The target was an aspartate/glutamate racemase family protein from Gammaproteobacteria, possibly a single domain of it. Its site comprised an N-terminal strand, the helices that follow and their connecting loops.

Target sequence: MKKLGLLGGMSWESTVSYYQAINRGINTRLGGLHSAPLIISSVDFAHIERLQHKGEWDKTADILIREAKYLEAA

Starting binder, an 87-residue minibinder: SSVADVVRRLLTGNAPDDPEERREWQRGLPVTVMLVAGDELVIVHRAPLLRAHVSIDGEERTIPLASASEFRDVAIRVLLEFLDRIV

The predicted pose of the binder on its target:
């Protein structure tokens, strides 16, 4: 199974739920002690929220795309 | 890259037609983006839309939400569906 990348931090509380769901989902399917091989990029929500509040959606996209490319390259 | 195009399209597309909703949509309503395995799974929710926008291997679909608070449960359901494809 290839390593997964999870882009989160919007919010970190929700990201915890996604992390749990991925690991539990992998374990249910593979059994034993299997878990998800995973890298998480958790952005600073204050930065994202500020851009969202100002309507700077292209800048928000640029940040998230950069993080997604880092995860893809890992 | 297709990941860049998918993220930008899902994040900035689907603006509401109503001018008042569009203004609120632009002014800082919460957005959630989740990516798993690069562009193989992208999930975006942008209030006030009662819709989650999903791309799995470039195939896009829109999932209706009963409320904005339903998004996390829907995202988890899509995640589990995606895991069936890769396990």
């Amino acid at each position: 199974m290839k390593k997964l990348g999870l882009l989160g931090g919007m919010s970190w509380e929700s990201t915890v739920s996604y992390y749990q769901a991925i690991n539990r989902g992998i374990n249910t399917r593979l059994g034993g002690l299997h878990s998800a091989p995973l890298i998480i990029s958790s952005v600073d929500f204050a930065h994202i929220e500020r851009l969202q509040h100002k309507g700077e959606w292209d800048k928000t996209a640029d940040i998230l795309i950069r993080e997604a490319k880092y995860l893809e390259a890992a | 890259s297709s990941v860049a195009d998918v993220v930008r399209r899902l994040l900035t597309g689907n603006a509401p037609d109503d001018p008042e909703e569009r203004r609120e949509w632009q002014r800082g309503l919460p957005v959630t983006v989740m990516l798993v395995a690069g562009d193989e799974l992208v999930i975006v929710h942008r209030a006030p839309l009662l819709r989650a926008h999903v791309s799995i291997d470039g195939e896009e679909r829109t999932i209706p939400l009963a409320s904005a608070s339903e998004f996390r449960d829907v995202a988890i359901r899509v995640l589990l569906e995606f895991l069936d494809r890769i396990v």

Every structure and binding outcome described here was computed rather than measured. In the starting model, binder helix 1 lay against target W57 to I65, strand 1 paired with target G5 and L7, and helix 3 ran along target S14 to L30. Each mutant was compared with the template, the best design up to that point, and all swaps were in the binder.

Following L29->I, the target was predicted to be bound about as well as by the template. Leucine in this loop only grazed target Q52 and W57, and isoleucine did the same. Exchanging similar hydrophobic side chains at so marginal a contact apparently mattered little, and the template was kept.

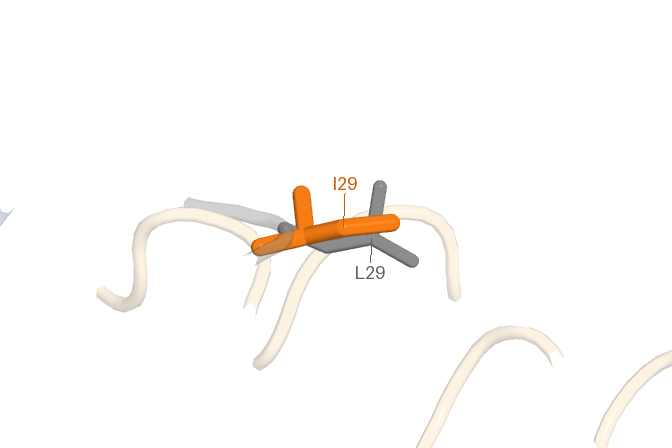
The L29->I swap, with no target residue near enough to draw; close-ups show the old side chain in gray, the new in orange and target residues in blue. These views use one predicted model apiece and draw its polar contacts as dashes; the description keeps to bonds found in a majority of the models.

For the mutant R72->T/L80->F, predicted affinity fell far below the template's. In helix 3, R72 had lain along target S14, S17 and Y18, whereas the short threonine reached only Y18. F80 rested against target G25, I26 and R29 in place of a backbone hydrogen bond to R29, and binder A75 and I76 lost Y18. The helix seemed to have been reseated, though neither swap could be blamed alone.

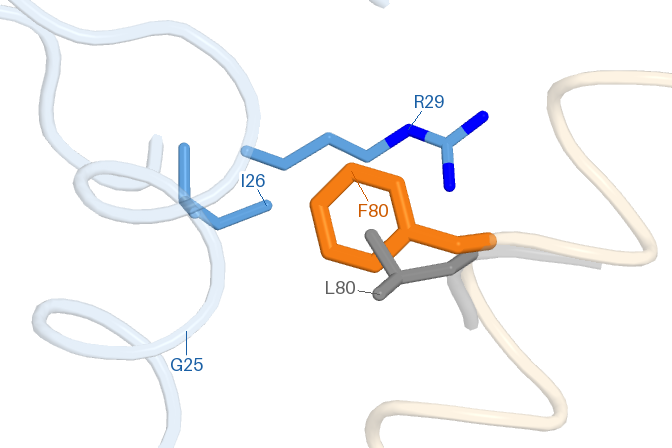
L80->F beside target G25, I26 and R29, with the old binder laid onto the new pose.

The binder carrying R27->K/R46->K roughly matched the template in predicted binding and was not adopted. R27, in helix 2, had only brushed target Q52 and H53, and lysine made no lasting contact. In strand 2, K46 leaned on target W57 as arginine had. Both swaps preserved a long, positively charged side chain, which probably explained the tolerance.

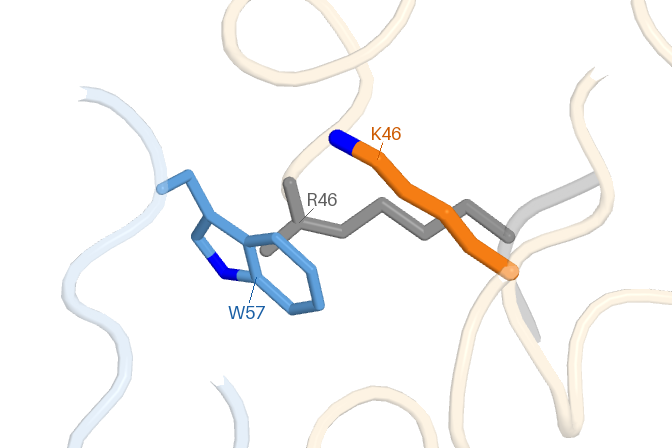
R46->K next to target W57.

As far as predicted binding went, L83->I was neutral. Leucine, late in helix 3, had covered target G25, I26 and R29; isoleucine covered I22, G25 and I26. The backbone hydrogen bond from binder L80 to target R29 disappeared, as did the contact of binder V87 with target L30, but this largely nonpolar patch seemed to accept either isomer.

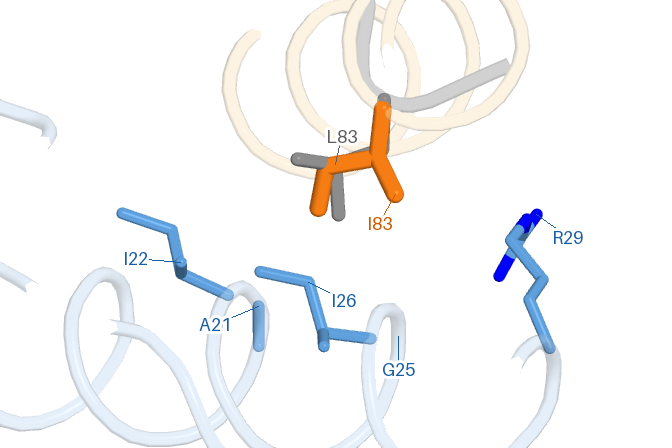
L83->I among target A21, I22, G25, I26 and R29.

The computed affinity conferred by R8->L/I76->T trailed that of the template. R8, in helix 1, had formed salt bridges with target D58 and D62, which uncharged leucine could not replace, although it still touched I65. In helix 3, the smaller, more polar T76 scarcely reached target Y18 and A21, against which isoleucine had nestled. Either loss could have contributed.

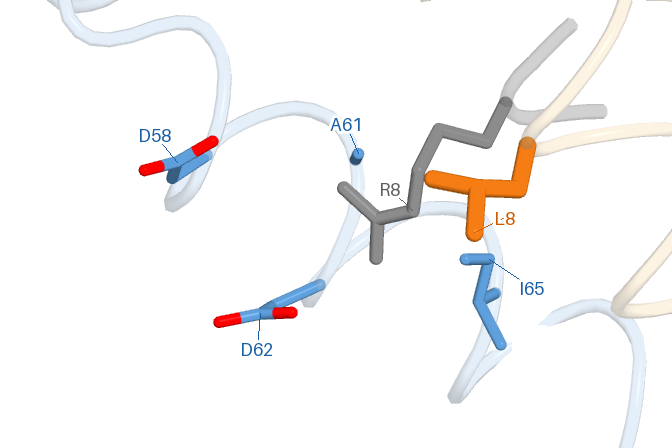
R8->L near target D58, A61, D62 and I65.

With L83->V, the target was expected to be held about as well as by the template. Valine retained target I26 and R29 but gave up G25, and the neighboring L80 and V87 contacts lapsed as they had with isoleucine. A somewhat smaller aliphatic side chain evidently sufficed here, without earning a place in the template.

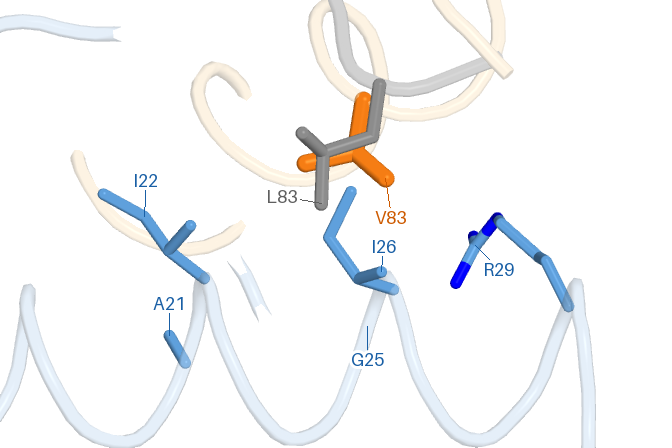
L83->V facing target A21, I22, G25, I26 and R29.

The mutant R8->A/I86->F had lower predicted affinity than the template. Alanine abolished the salt bridges to target D58 and D62, and contacts shifted along helix 1, with binder T12 losing target W57. At the end of helix 3, F86 touched target M1 and K2 rather than M1 and L4. The lost charge was a plausible cause, but this pair could not establish it.

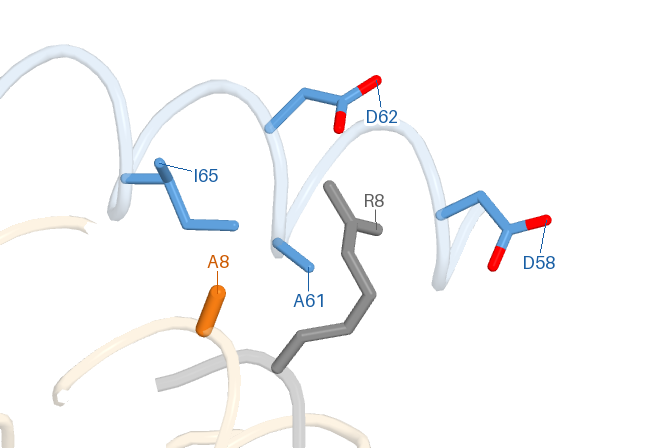
R8->A opposite target D58, A61, D62 and I65.

A binder bearing L35->I outperformed the template in predicted binding and replaced it. Leucine, in strand 1, had made a backbone hydrogen bond with target L7 and touched A68. Isoleucine instead packed against target L4 and I22, while binder M34 took over the pairing with L7, suggesting that the strand had slipped by one residue. Branching at the beta carbon favors strand geometry and may have suited this arrangement.

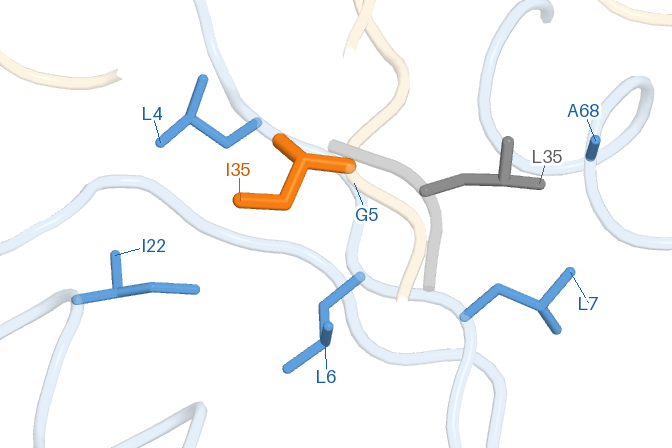
L35->I with target L4, G5, L6, L7, I22 and A68.

For predicted binding, R8->A on its own was detrimental. Alanine kept the contact with target I65 but lost the salt bridges to D58 and D62, while binder A4 left target I65 and binder T12 left target W57. This single swap implicated the arginine directly: its reach and positive charge probably anchored helix 1 on the acidic pair.

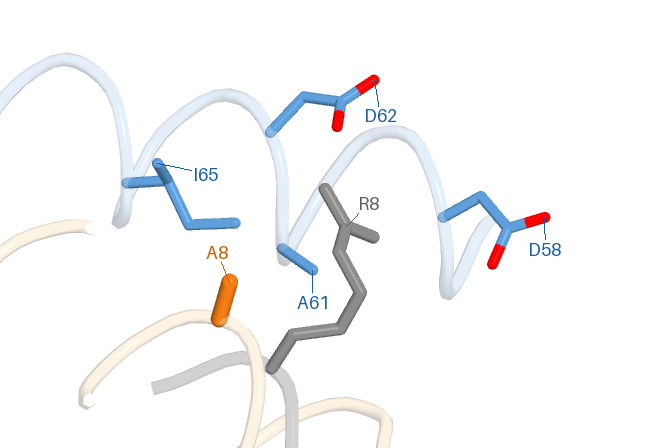
R8->A alone, near target D58, A61, D62 and I65.

The affinity predicted for S1->H/Q26->F lay far below the template's. Neither serine nor histidine at the binder's N-terminus engaged the target steadily. In helix 2, Q26 had made a backbone hydrogen bond with target W57, whereas phenylalanine merely packed against that residue. Position 26 was the likelier culprit, but the contacts did not account for so large a drop.

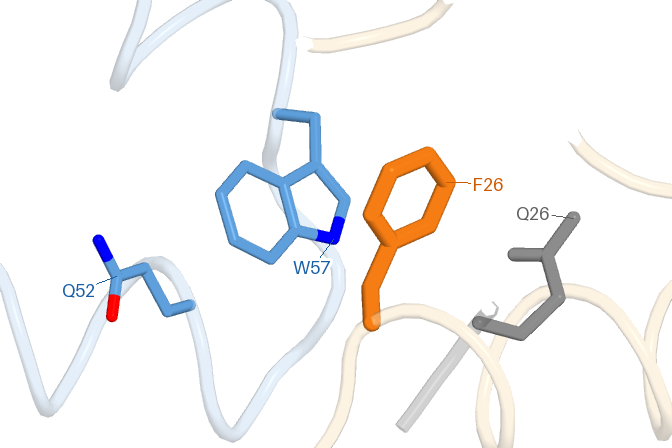
Q26->F beside target Q52 and W57.

After F71->H/L83->F, the target was predicted to be bound far more weakly than by the template. In helix 3, H71 gained a hydrogen bond to target Y18, which phenylalanine had hardly touched. F83, however, met target M1, I26 and L30, abandoning I22, G25 and R29, and binder D39 came close to the like-charged target E72. Since isoleucine and valine had been tolerated at 83, the ring may have been too bulky, though the swaps were not separated.

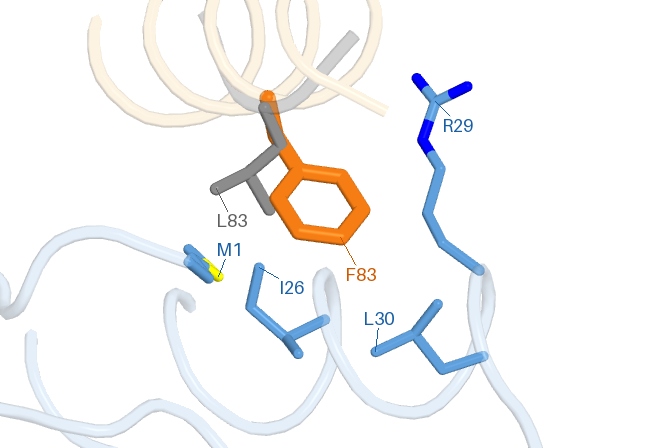
L83->F near target M1, I26, R29 and L30, with the old binder laid onto the new pose.

In the mutant L11->H/T12->N, computed affinity decreased relative to the template. L11 had packed against target T60 and A61, but histidine kept only T60. T12 had rested on target W57, which asparagine only skimmed. Together the swaps made this face of helix 1 more polar and apparently less snug.

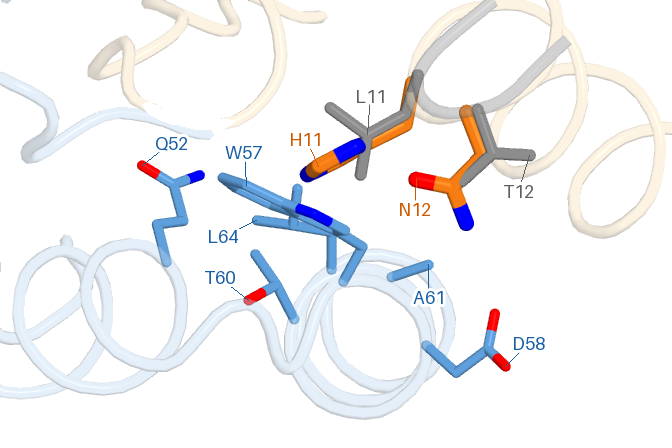
L11->H/T12->N near target W57, D58, T60, A61 and L64.

The binder with M34->A/L41->S surpassed the template in predicted binding and was carried forward. A34, in strand 1, preserved both the backbone hydrogen bond and the packing with target L7, while position 41, in strand 2, had no stable target contact before or after. Nearby, binder P30 gained a backbone hydrogen bond to target Q52, and binder V31 met target M10 and F45. The benefit may have come indirectly from this rearrangement and could not be assigned to either swap.

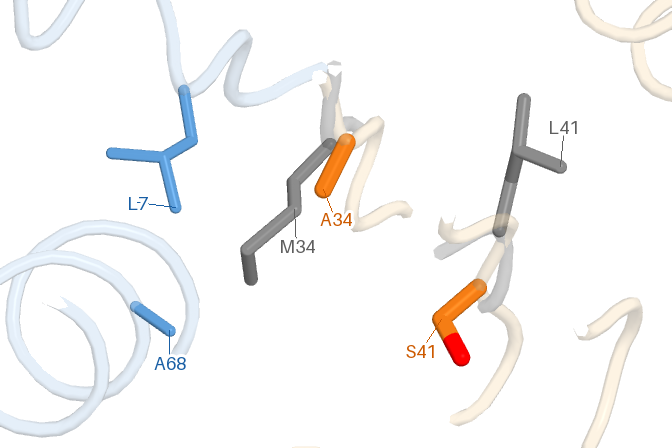
M34->A/L41->S, with target L7 and A68.

In terms of predicted binding, V7->L/L80->N made little difference. The longer leucine in helix 1 reached target L64 as well as I65. N80 kept the backbone hydrogen bond to target R29 and added further hydrogen bonding to it. Binder A37 lost target K2 and binder I76 lost target S17, perhaps offsetting the gains, and the template stood.

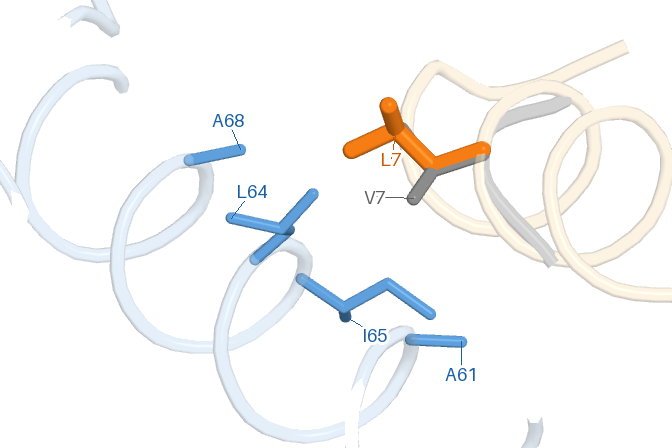
V7->L against target A61, L64, I65 and A68.

The modelled affinity of W25->L/V36->R fell short of the template's. L25, in helix 2, still touched target W57, though with a smaller side chain. R36 maintained the strand pairing with target G5 and the contact with E72, but binder D39 and E40 lost their salt bridges to target K2. An added positive charge near the target's lysine-rich N-terminus may have disturbed them, although the tryptophan's removal could also have mattered.

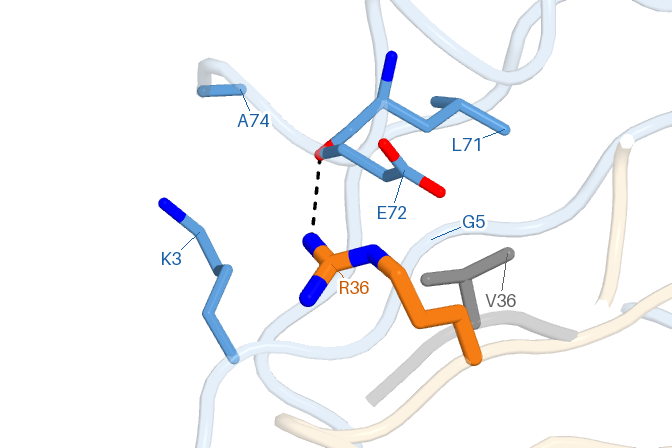
V36->R near target K3, G5, L71, E72 and A74.

Following L80->N alone, the target was expected to be bound about as well as by the template. Asparagine again added hydrogen bonding to target R29, and the same A37 and I76 contacts were lost. A polar bond at this probably exposed position may have done little more than replace one with water. The result also implied that V7->L had been roughly neutral.

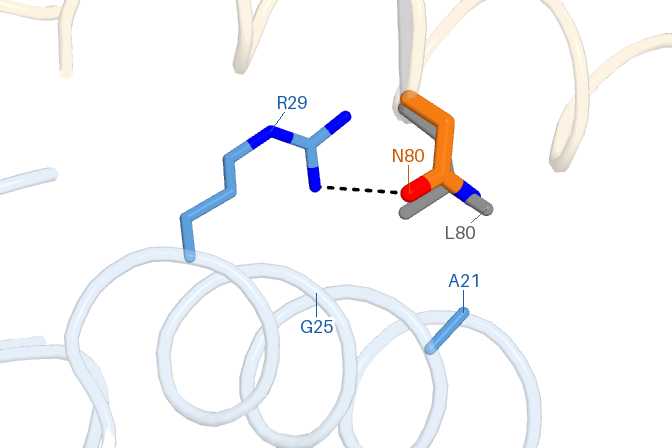
L80->N beside target A21, G25 and R29.

For the mutant R72->E, predicted affinity was close to the template's, which remained in place. Glutamate still lay along target S14, S17 and Y18 and formed hydrogen bonds with both serines, while binder D39 lost its salt bridge to target K2. Tolerance of a charge reversal suggested that this uncharged patch did not require a positive partner; length, which threonine lacked, may have mattered more.

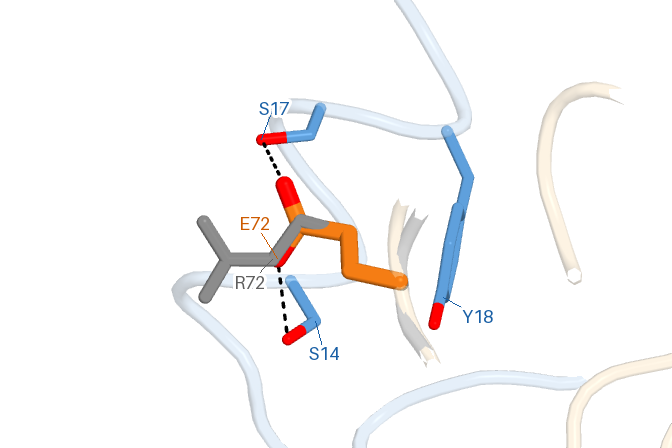
R72->E along target S14, S17 and Y18.

The binder carrying V31->S/A34->M outdid the template in predicted binding and became the new one. In strand 1, serine relinquished valine's hold on target F45 and only brushed M10, while the restored methionine kept L7 and also reached A68. Binder W25 and Q26 gained hydrogen bonds involving the backbone with target Q52 and H53, respectively, as P30 lost its own to Q52. Improvements had now accompanied both removal and return of methionine, so its value may have depended on its neighbors; neither swap was isolated.

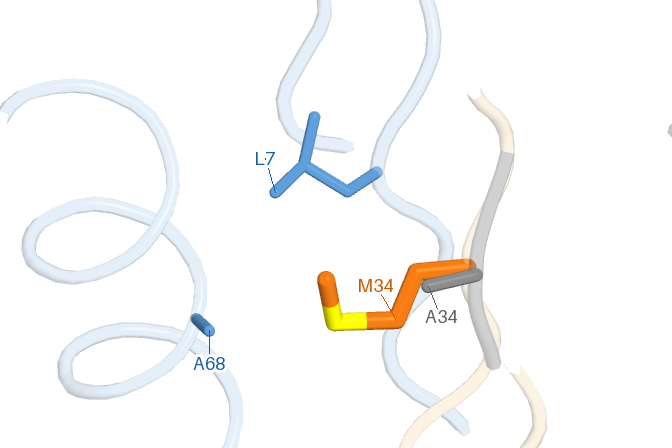
A34->M next to target L7 and A68.

As far as predicted binding went, L29->A was harmful, and it was discarded. In this template the loop leucine packed against target F45, whereas alanine had no lasting contact. The hydrogen bonds of binder W25 and Q26 to target Q52 and H53 vanished too. Given the earlier tolerance of isoleucine, a sizeable hydrophobic side chain here probably helped to position the loop and helix 2.

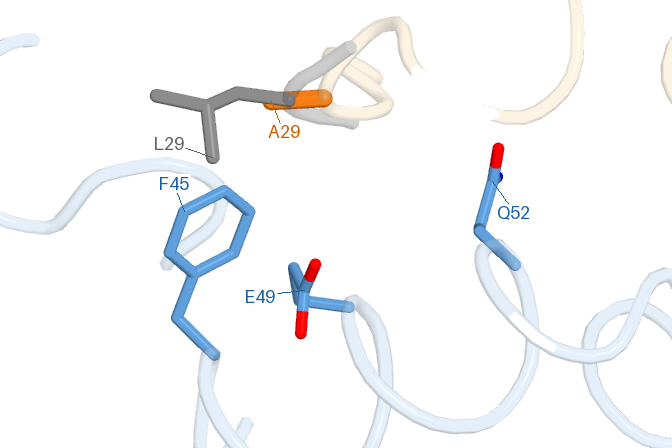
L29->A near target F45, E49 and Q52.

The best design overall carried V31->S/L35->I/L41->S, with position 34 back at methionine. It was predicted to bind far better than the starting binder, and its interface was modelled with confidence.

Final sequence: SSVADVVRRLLTGNAPDDPEERREWQRGLPSTVMIVAGDESVIVHRAPLLRAHVSIDGEERTIPLASASEFRDVAIRVLLEFLDRIV

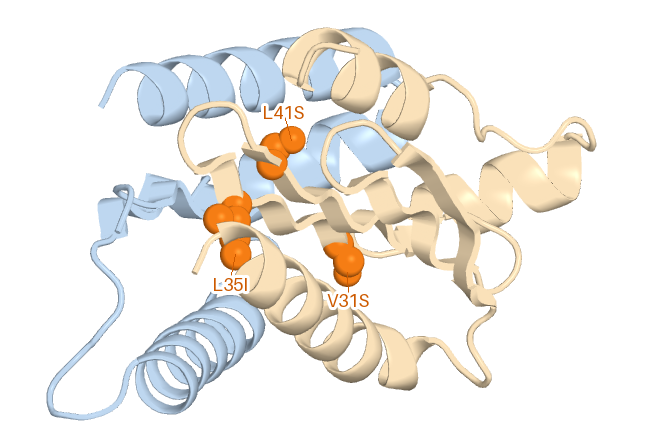
The final complex, with the target in pale blue, the binder in pale orange and side chains that differ from the start as orange spheres.

The predictions favored a binder that paired its strand 1 backbone with target G5 and L7, through V36 and M34, and placed a beta-branched hydrophobic residue at 35 toward target I22. They favored arginine at 8 for target D58 and D62, and a substantial aliphatic side chain at 29 for target F45. The best model also retained binder L11 and T12 against the target's W57 to L64 stretch, W25 and Q26 at target Q52 and H53, and I76 on target Y18 and A21, although these positions were changed only in pairs. Salt bridges from binder E40 to target K2 and binder D84 to target R29 flanked the interface.

Along helix 3, the predictions accepted a long side chain of either charge at 72, leucine or asparagine at 80, and leucine, isoleucine or valine at 83. They argued most directly against alanine at 8 or 29. Less certainly, because other swaps accompanied them, they disfavored phenylalanine at 26, 80 or 83, threonine at 72 or 76, a more polar face at 11 and 12, and arginine at 36.